A minibinder against a fungal dihydrofolate reductase

The target was dihydrofolate reductase from Mucoromycotina, the enzyme that reduces dihydrofolate to tetrahydrofolate. Its sequence was: MKPYTLIVAATKTYGIGINGGLPWRLPKDMAFFKHVTTLIPKTSPQHLQNVVIMGRVTWESIPAKFRPLEGRFNIVISRNLDYDLQGAPNTILVDSLEKAVALVDPERHGRVFVIGGAHMYQLAMAETHCSHILLTSIDSDVECDTFFPAINDTDFRVATHQELEAYVEQVVPQGVQLHKDIGYEFLLYIRQ

The site was a largely hydrophobic cleft with a charged rim. The starting binder had 63 residues in three helices: DEEFDELIERLLDEAEAEIAEEIAAAEEAGDTEAYEDLLRAYRGLYMLNISIYDGIVNEMERQ

Backbone model:
Amino acid sequence: MKPYTLIVAATKTYGIGINGGLPWRLPKDMAFFKHVTTLIPKTSPQHLQNVVIMGRVTWESIPAKFRPLEGRFNIVISRNLDYDLQGAPNTILVDSLEKAVALVDPERHGRVFVIGGAHMYQLAMAETHCSHILLTSIDSDVECDTFFPAINDTDFRVATHQELEAYVEQVVPQGVQLHKDIGYEFLLYIRQ
Amino acid sequence: DEEFDELIERLLDEAEAEIAEEIAAAEEAGDTEAYEDLLRAYRGLYMLNISIYDGIVNEMERQ
């Protein structure tokens, strides 16, 4: 059974969006996402390619010229199997998270990330396949209408900073960071 | 550094302006379904910003 990691930026009340978008642009979080979702651990075969799994709405939120996410195998989930991916390379459509996970081939694929949206996070976190959650915790009072599911501390523990840096194989700023008065912190949760 | 971050912010602003033009064009054409779909699709701008950043950096690295 292949584990996967959720990756998300959310407020301390688990808000991930509001009508018209998020008020936060965090360049270091954008860089972190790219690094983590493309990283092949040094102990793994370097020919592997990571997988990103997303719902159809998240796929559509990526402008056509910037999708699929380069260097990663993209899996789009839609109940409509006639949904047109418009010839996107290195991309496949399936109708469930279970089928998406079944497509992961250990001879071709490394780590597996679920990258949104809210419904996909809810389905994915409920499964024991969800071994890790990478959370960029944002200290913002902005009112949100879309949420990441609350992380249950009986199911997950907060990893040490050393565990986080080992997982992503790079130096990660420890503690609360500031960008244009917005506080944020990189966190890793591990299923226990 | 700070100069790189400001370049990224400018390019993100330009990409958002292009999206706003797409929304306005759908509204002007009276294509209510496209208009509403565009508004719904871009509500969670997190992946919009992520993907634009990703594309910009990939292009810079090719040059």

Binder helix 3 lay in the cleft against target D29, M30, F33 and I62, while helix 1 gathered acidic side chains around target R25. Every structure here was predicted, and every effect reflects a computed assessment of the interface rather than a measurement. Replacements were always in the binder, made on the best design so far, called the parent sequence.

The first design was L45->N + I52->F. L45, in the loop before helix 3, had touched target G21, and I52 target F66. Predicted affinity turned out about unchanged, so neither was kept. Both contacts survived, and N45 added a hydrogen bond to the backbone of target L22, without evident net benefit.

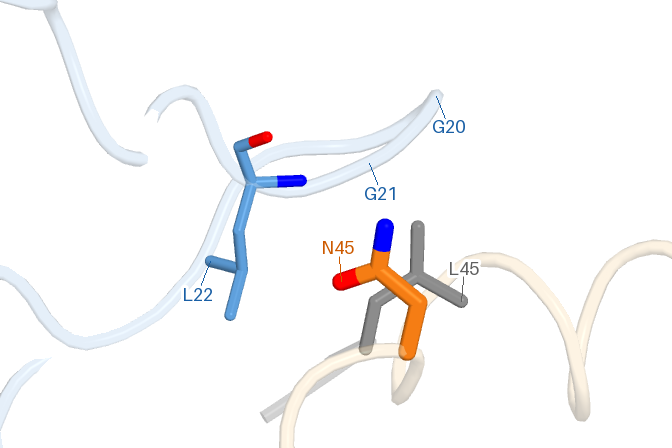
L45->N beside target G20, G21 and L22, with the old side chain gray, the new one orange and target residues blue. Here and below, any dashes link polar atoms that lie close in one sampled model; a bond that most other predictions lack is treated as absent in the text.

Next came I50->W + R62->N in helix 3, where I50 had rested against target M30 and F33, and R62 had paired with target E70. Modelled affinity fell. The tryptophan also reached target I62, L69 and I115, but the salt bridge disappeared, as did the hydrogen bond from binder Y46 to target D29. Extra packing apparently could not repay those polar losses.

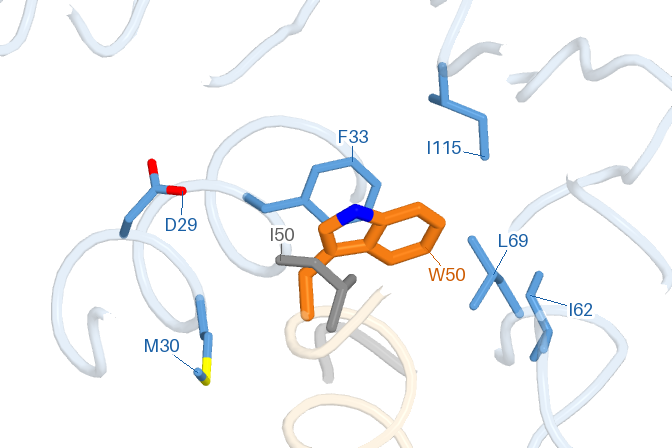
I50->W among target M30, F33, I62, L69 and I115.

I19->H + N49->Y changed a helix 1 residue with no steady contact and a helix 3 asparagine lying against target M30. This design was predicted to outbind the parent sequence and took its place. H19 only grazed target E60 and S61, while Y49 spanned target R25 and M30. A broad ring suits those long side chains, making tyrosine the likelier contributor, though it was not tested alone.

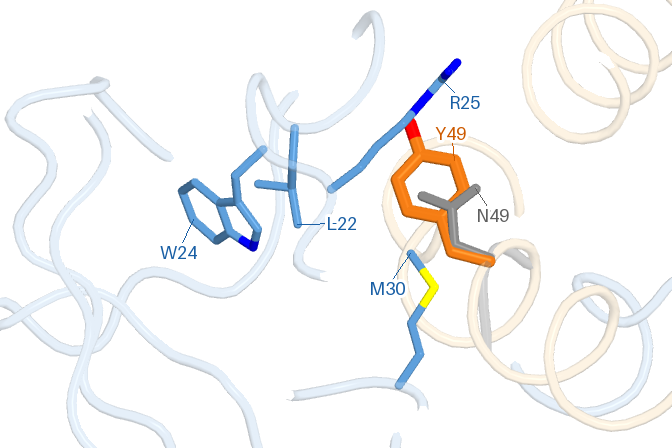
N49->Y with target L22, W24, R25 and M30.

In I8->V + Y46->H, the isoleucine had no regular partner, whereas Y46 had touched target A9 and hydrogen-bonded to target D29. The computed association seemed to deteriorate. H46 still met A9 but missed D29, suggesting that the lost hydrogen bond mattered.

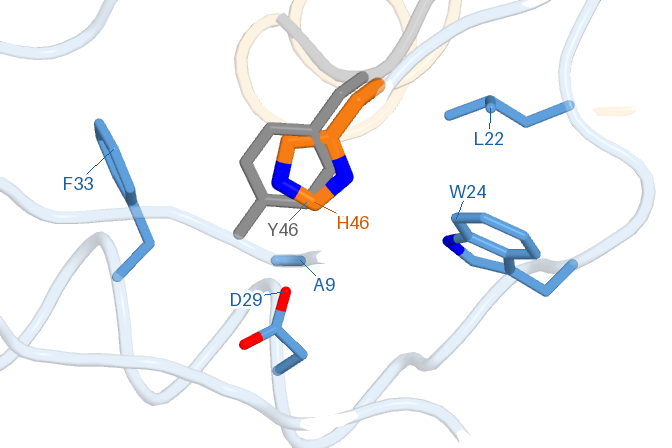
Y46->H near target A9, W24, D29 and F33.

L12->Y + E16->Q + Y46->K altered the same tyrosine along with two helix 1 partners of target R25, one hydrophobic and one ionic. Predicted affinity turned out far lower. K46 formed a salt bridge with target D29, and Y12 and Q16 hydrogen-bonded to the target backbone at L22 and G20. Burying a lysine and giving up a bridge to R25 may have cost more than these bonds returned.

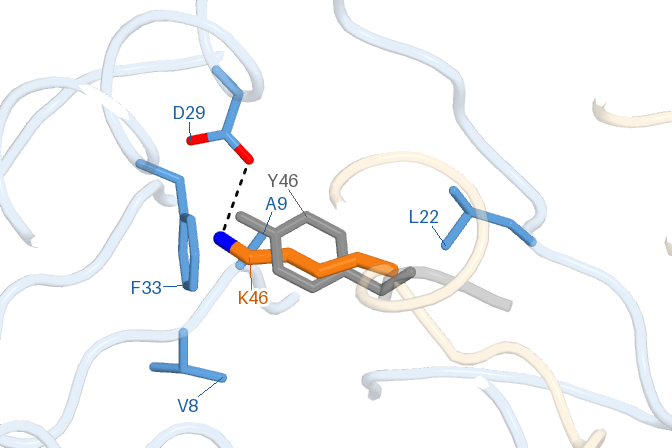
Y46->K near target A9, L22 and D29.

D37->E + L45->N revisited the loop leucine on target G21 and lengthened a helix 2 aspartate that had paired with target R56, close to target E60. Expected affinity fell. E37 found no steady partner, N45 shifted onto target L22, and binder Y42 and R43 lost contacts, so helix 2 may have sat less snugly.

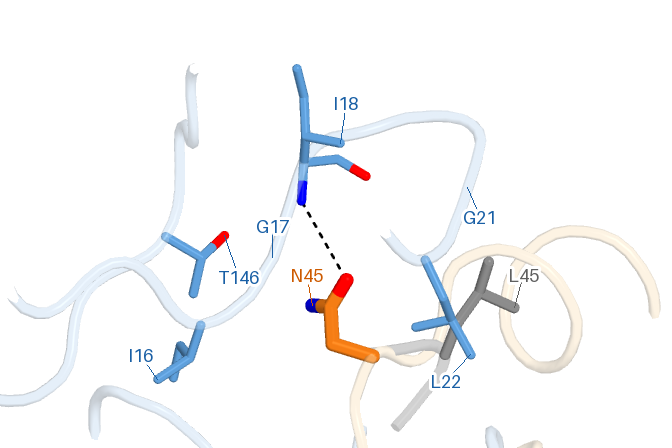
L45->N with target I18, G21 and L22.

In E14->K + L45->G + I52->F, E14 had made no steady contact, L45 lay on target G21, and I52 touched target P63 and F66. With these replacements the binder was predicted to outperform the parent sequence, and all were carried forward. F52 met target F66, G45 only brushed the enzyme, and helix 1 gained contacts with target P27, K28 and H179, though K14 stayed free. Since F52 had brought no gain alongside N45, glycine may have let the binder settle differently, but no replacement was isolated.

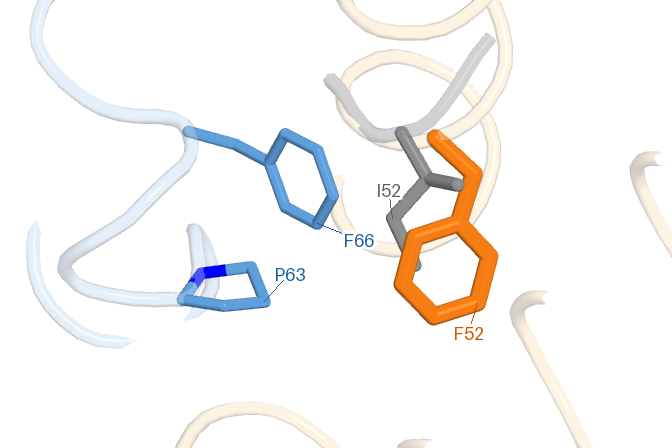
I52->F beside target P63 and F66.

D13->F + N58->L + R62->T replaced the salt bridges from D13 to target R25 and from R62 to target E70, plus the hydrogen bonds from N58 to target K34 and E70. The modelled association seemed to deteriorate sharply. The binder could no longer be placed reliably, perhaps because polar anchors had gone on both sides of the cleft.

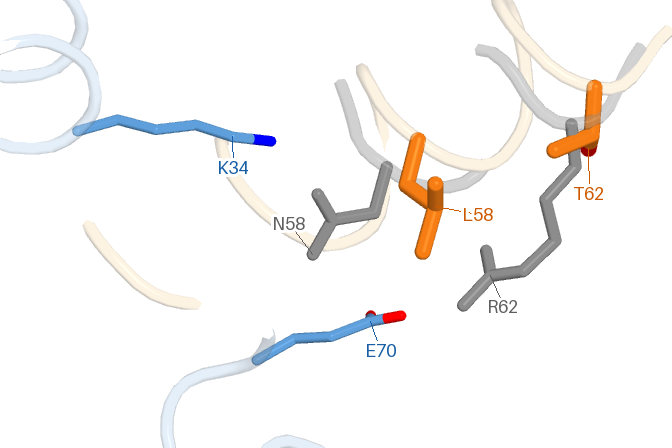
N58->L + R62->T with target K34 and E70.

Y46->H + E61->K returned to the tyrosine, now against target A9, L22 and D29, and reversed an unpaired charge late in helix 3. Predicted affinity turned out higher, making this the parent sequence. This time H46 kept the hydrogen bond to D29 and nestled against target W24 and M30. K61 merely skimmed target K34, and binder R43 gained a bridge to target E60, though near the like charge of target R56. Neighbouring G45 may have allowed the histidine a better orientation than before, but its companion replacement also differed.

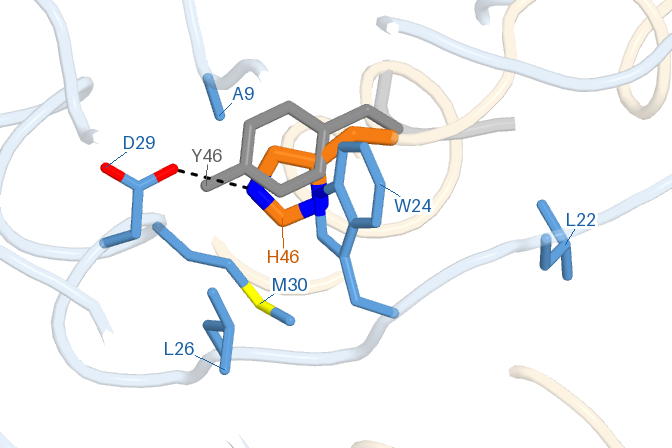
Y46->H among target L22, W24, D29 and M30.

H46->I + I50->Y exchanged that histidine and the isoleucine on target M30 and F33. Computed affinity fell. I46 turned to target T58, while Y50 kept the old packing and took over the bond to target D29. Reaching the aspartate from position 50 was apparently no substitute for the earlier arrangement.

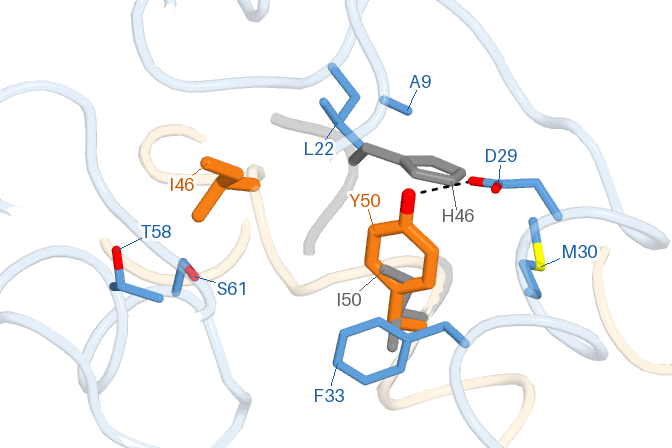
H46->I + I50->Y with target D29, M30, F33 and T58.

In E16->T + Y53->L, E16 had paired with target R25, and Y53 had covered target M30, A31 and K34. The binder was predicted to fall far short of the parent sequence. No trustworthy bound arrangement emerged, and losing either the charge or the broad ring could have been responsible.

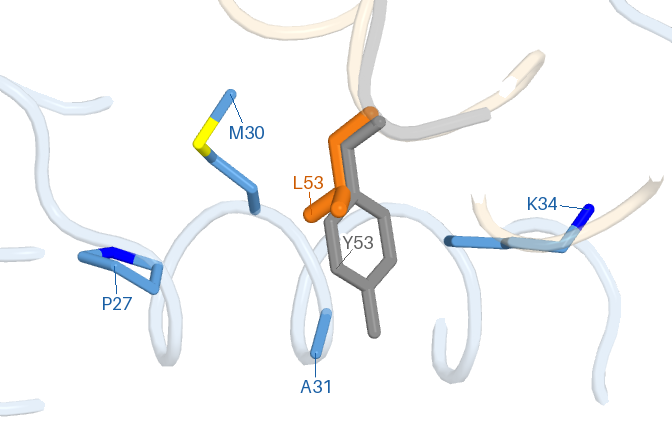
Y53->L near target M30, A31 and K34.

D13->L + D54->V put hydrophobic residues where D13 had bridged to target R25, and D54 to target K34 and R72. The predicted association seemed to weaken greatly. The binder's position became uncertain, plausibly because these basic rim residues had lost acidic partners.

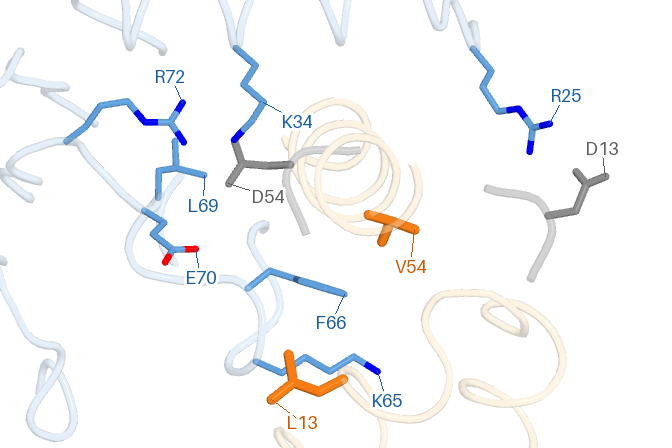
D13->L + D54->V, superimposed on the parent's pose, with target R25, K34 and R72.

L48->K + Y49->F changed neighbours in helix 3. L48 had touched target L22 and P63, and Y49 target L22, W24, R25 and M30. Modelled affinity turned out much lower. Both positions let go of L22, F49 also left W24, and binder E16 lost its bridge to R25. A charge on this hydrophobic patch was probably unwelcome, although the missing hydroxyl may also have mattered.

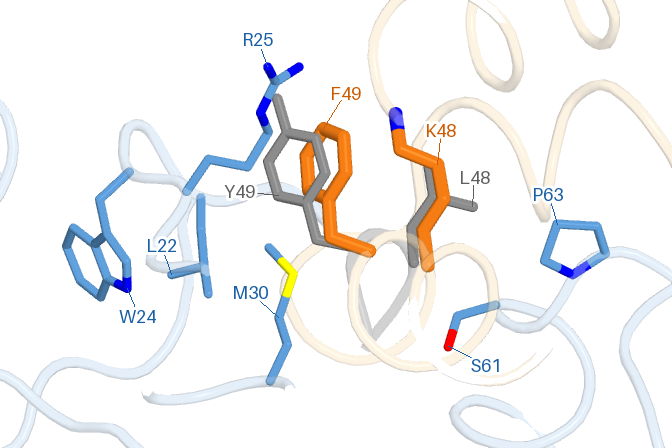
L48->K + Y49->F with target L22, W24, R25, M30 and P63.

G45->Q + I50->D replaced the glycine skimming target G21 to P23 and the isoleucine against target M30 and F33. Expected affinity fell steeply, leaving no dependable model of the complex. A carboxylate would probably be costly in such greasy surroundings, and glutamine may have restricted the loop.

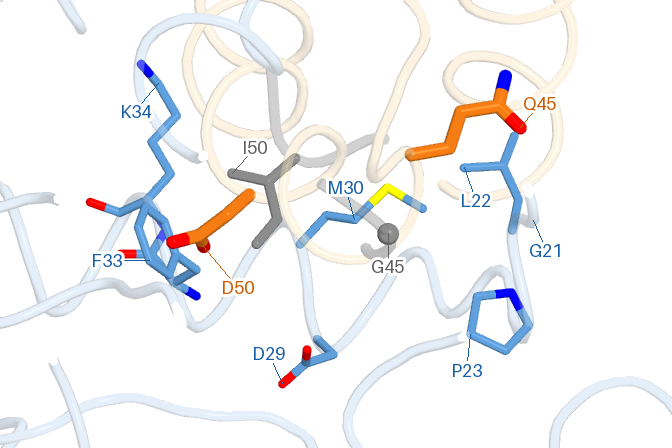
G45->Q + I50->D, overlaid on the parent's pose, with target G21, L22, M30 and F33.

In R40->Y + N58->W + R62->G, R40 had leaned on target E60, N58 had bonded to target K34 and E70, and R62 had paired with E70. The binder was predicted to underperform the parent sequence badly. Its placement was too uncertain to read contacts from, but the result again suggested that the polar end of helix 3 mattered.

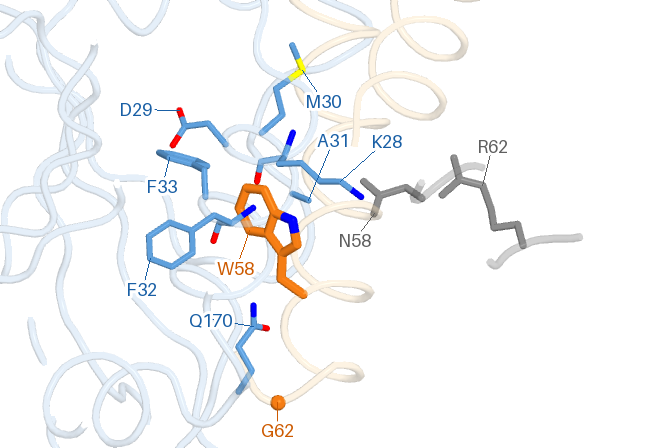
N58->W + R62->G, superimposed on the parent's pose, with target K28 to F33 and Q170.

R43->K + I50->Y changed the arginine paired with target E60 and, again, the isoleucine on target M30 and F33. The computed association seemed to worsen. K43 lost the bridge and only grazed target I18 to G21. Y50 bonded to target D29, while binder H46 and S51 lost contact with target W24 and I62 respectively, possibly through crowding.

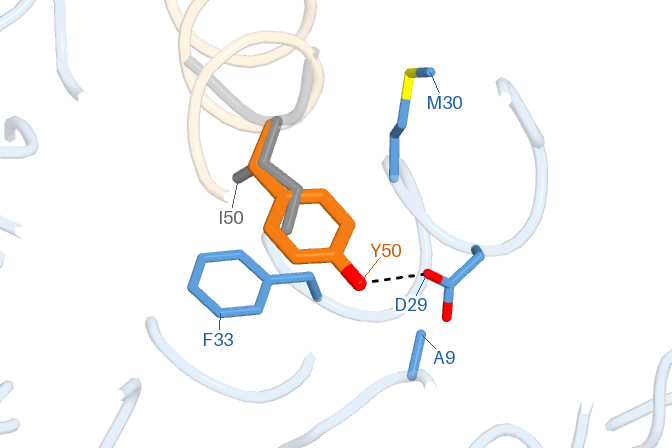
I50->Y with target A9, D29, M30 and F33.

Y42->V + L48->F + D54->Q altered the tyrosine on target G20 and L22, the leucine on target L22 and P63, and the aspartate bridging target K34 and R72. Predicted affinity turned out far lower, with no convincing bound position. Altered packing and lost charge were both plausible causes.

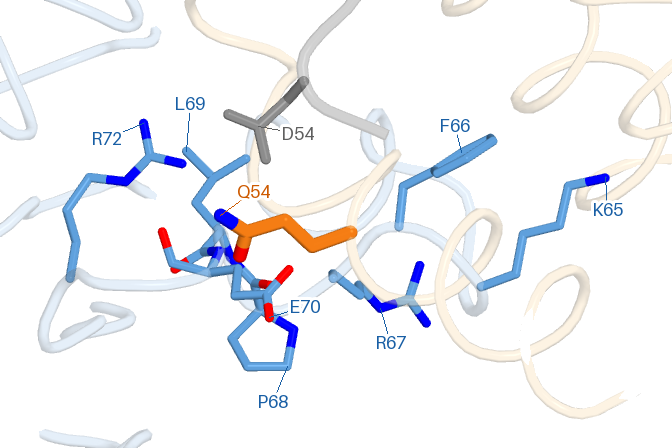
D54->Q, overlaid on the parent's pose, near target F66, E70 and R72.

The best design was therefore the one produced by Y46->H + E61->K, which also carried E14->K + I19->H + L45->G + N49->Y + I52->F. It was predicted to bind far better than the start, with a confidently modelled interface. Its sequence was: DEEFDELIERLLDKAEAEHAEEIAAAEEAGDTEAYEDLLRAYRGGHMLYISFYDGIVNEMKRQ

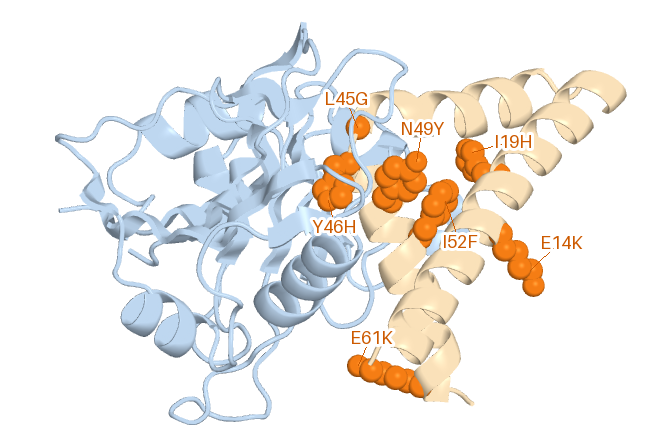
The final complex, with the target pale blue, the binder pale orange and side chains differing from the start as orange spheres.

Overall, the predictions favored a helix 3 that filled the cleft with fitted hydrophobic side chains: M47 against target F33, I62 and I115, L48 against target L22 and P63, and I50 against target M30 and F33. Around these they favored aromatics at binder positions 49, 52 and 53, glycine at 45, and a ring at 46 able to hydrogen-bond to target D29. At the rim they favored acidic E9, D13 and E16 around target R25, D54 between target K34 and R72, and polar N58 and basic R62 at target E70. Although replacements always came in groups, the predictions argued against bulky rings or a charge at binder position 50, lysine at 46 or 48, and trading the rim's salt bridges for neutral side chains.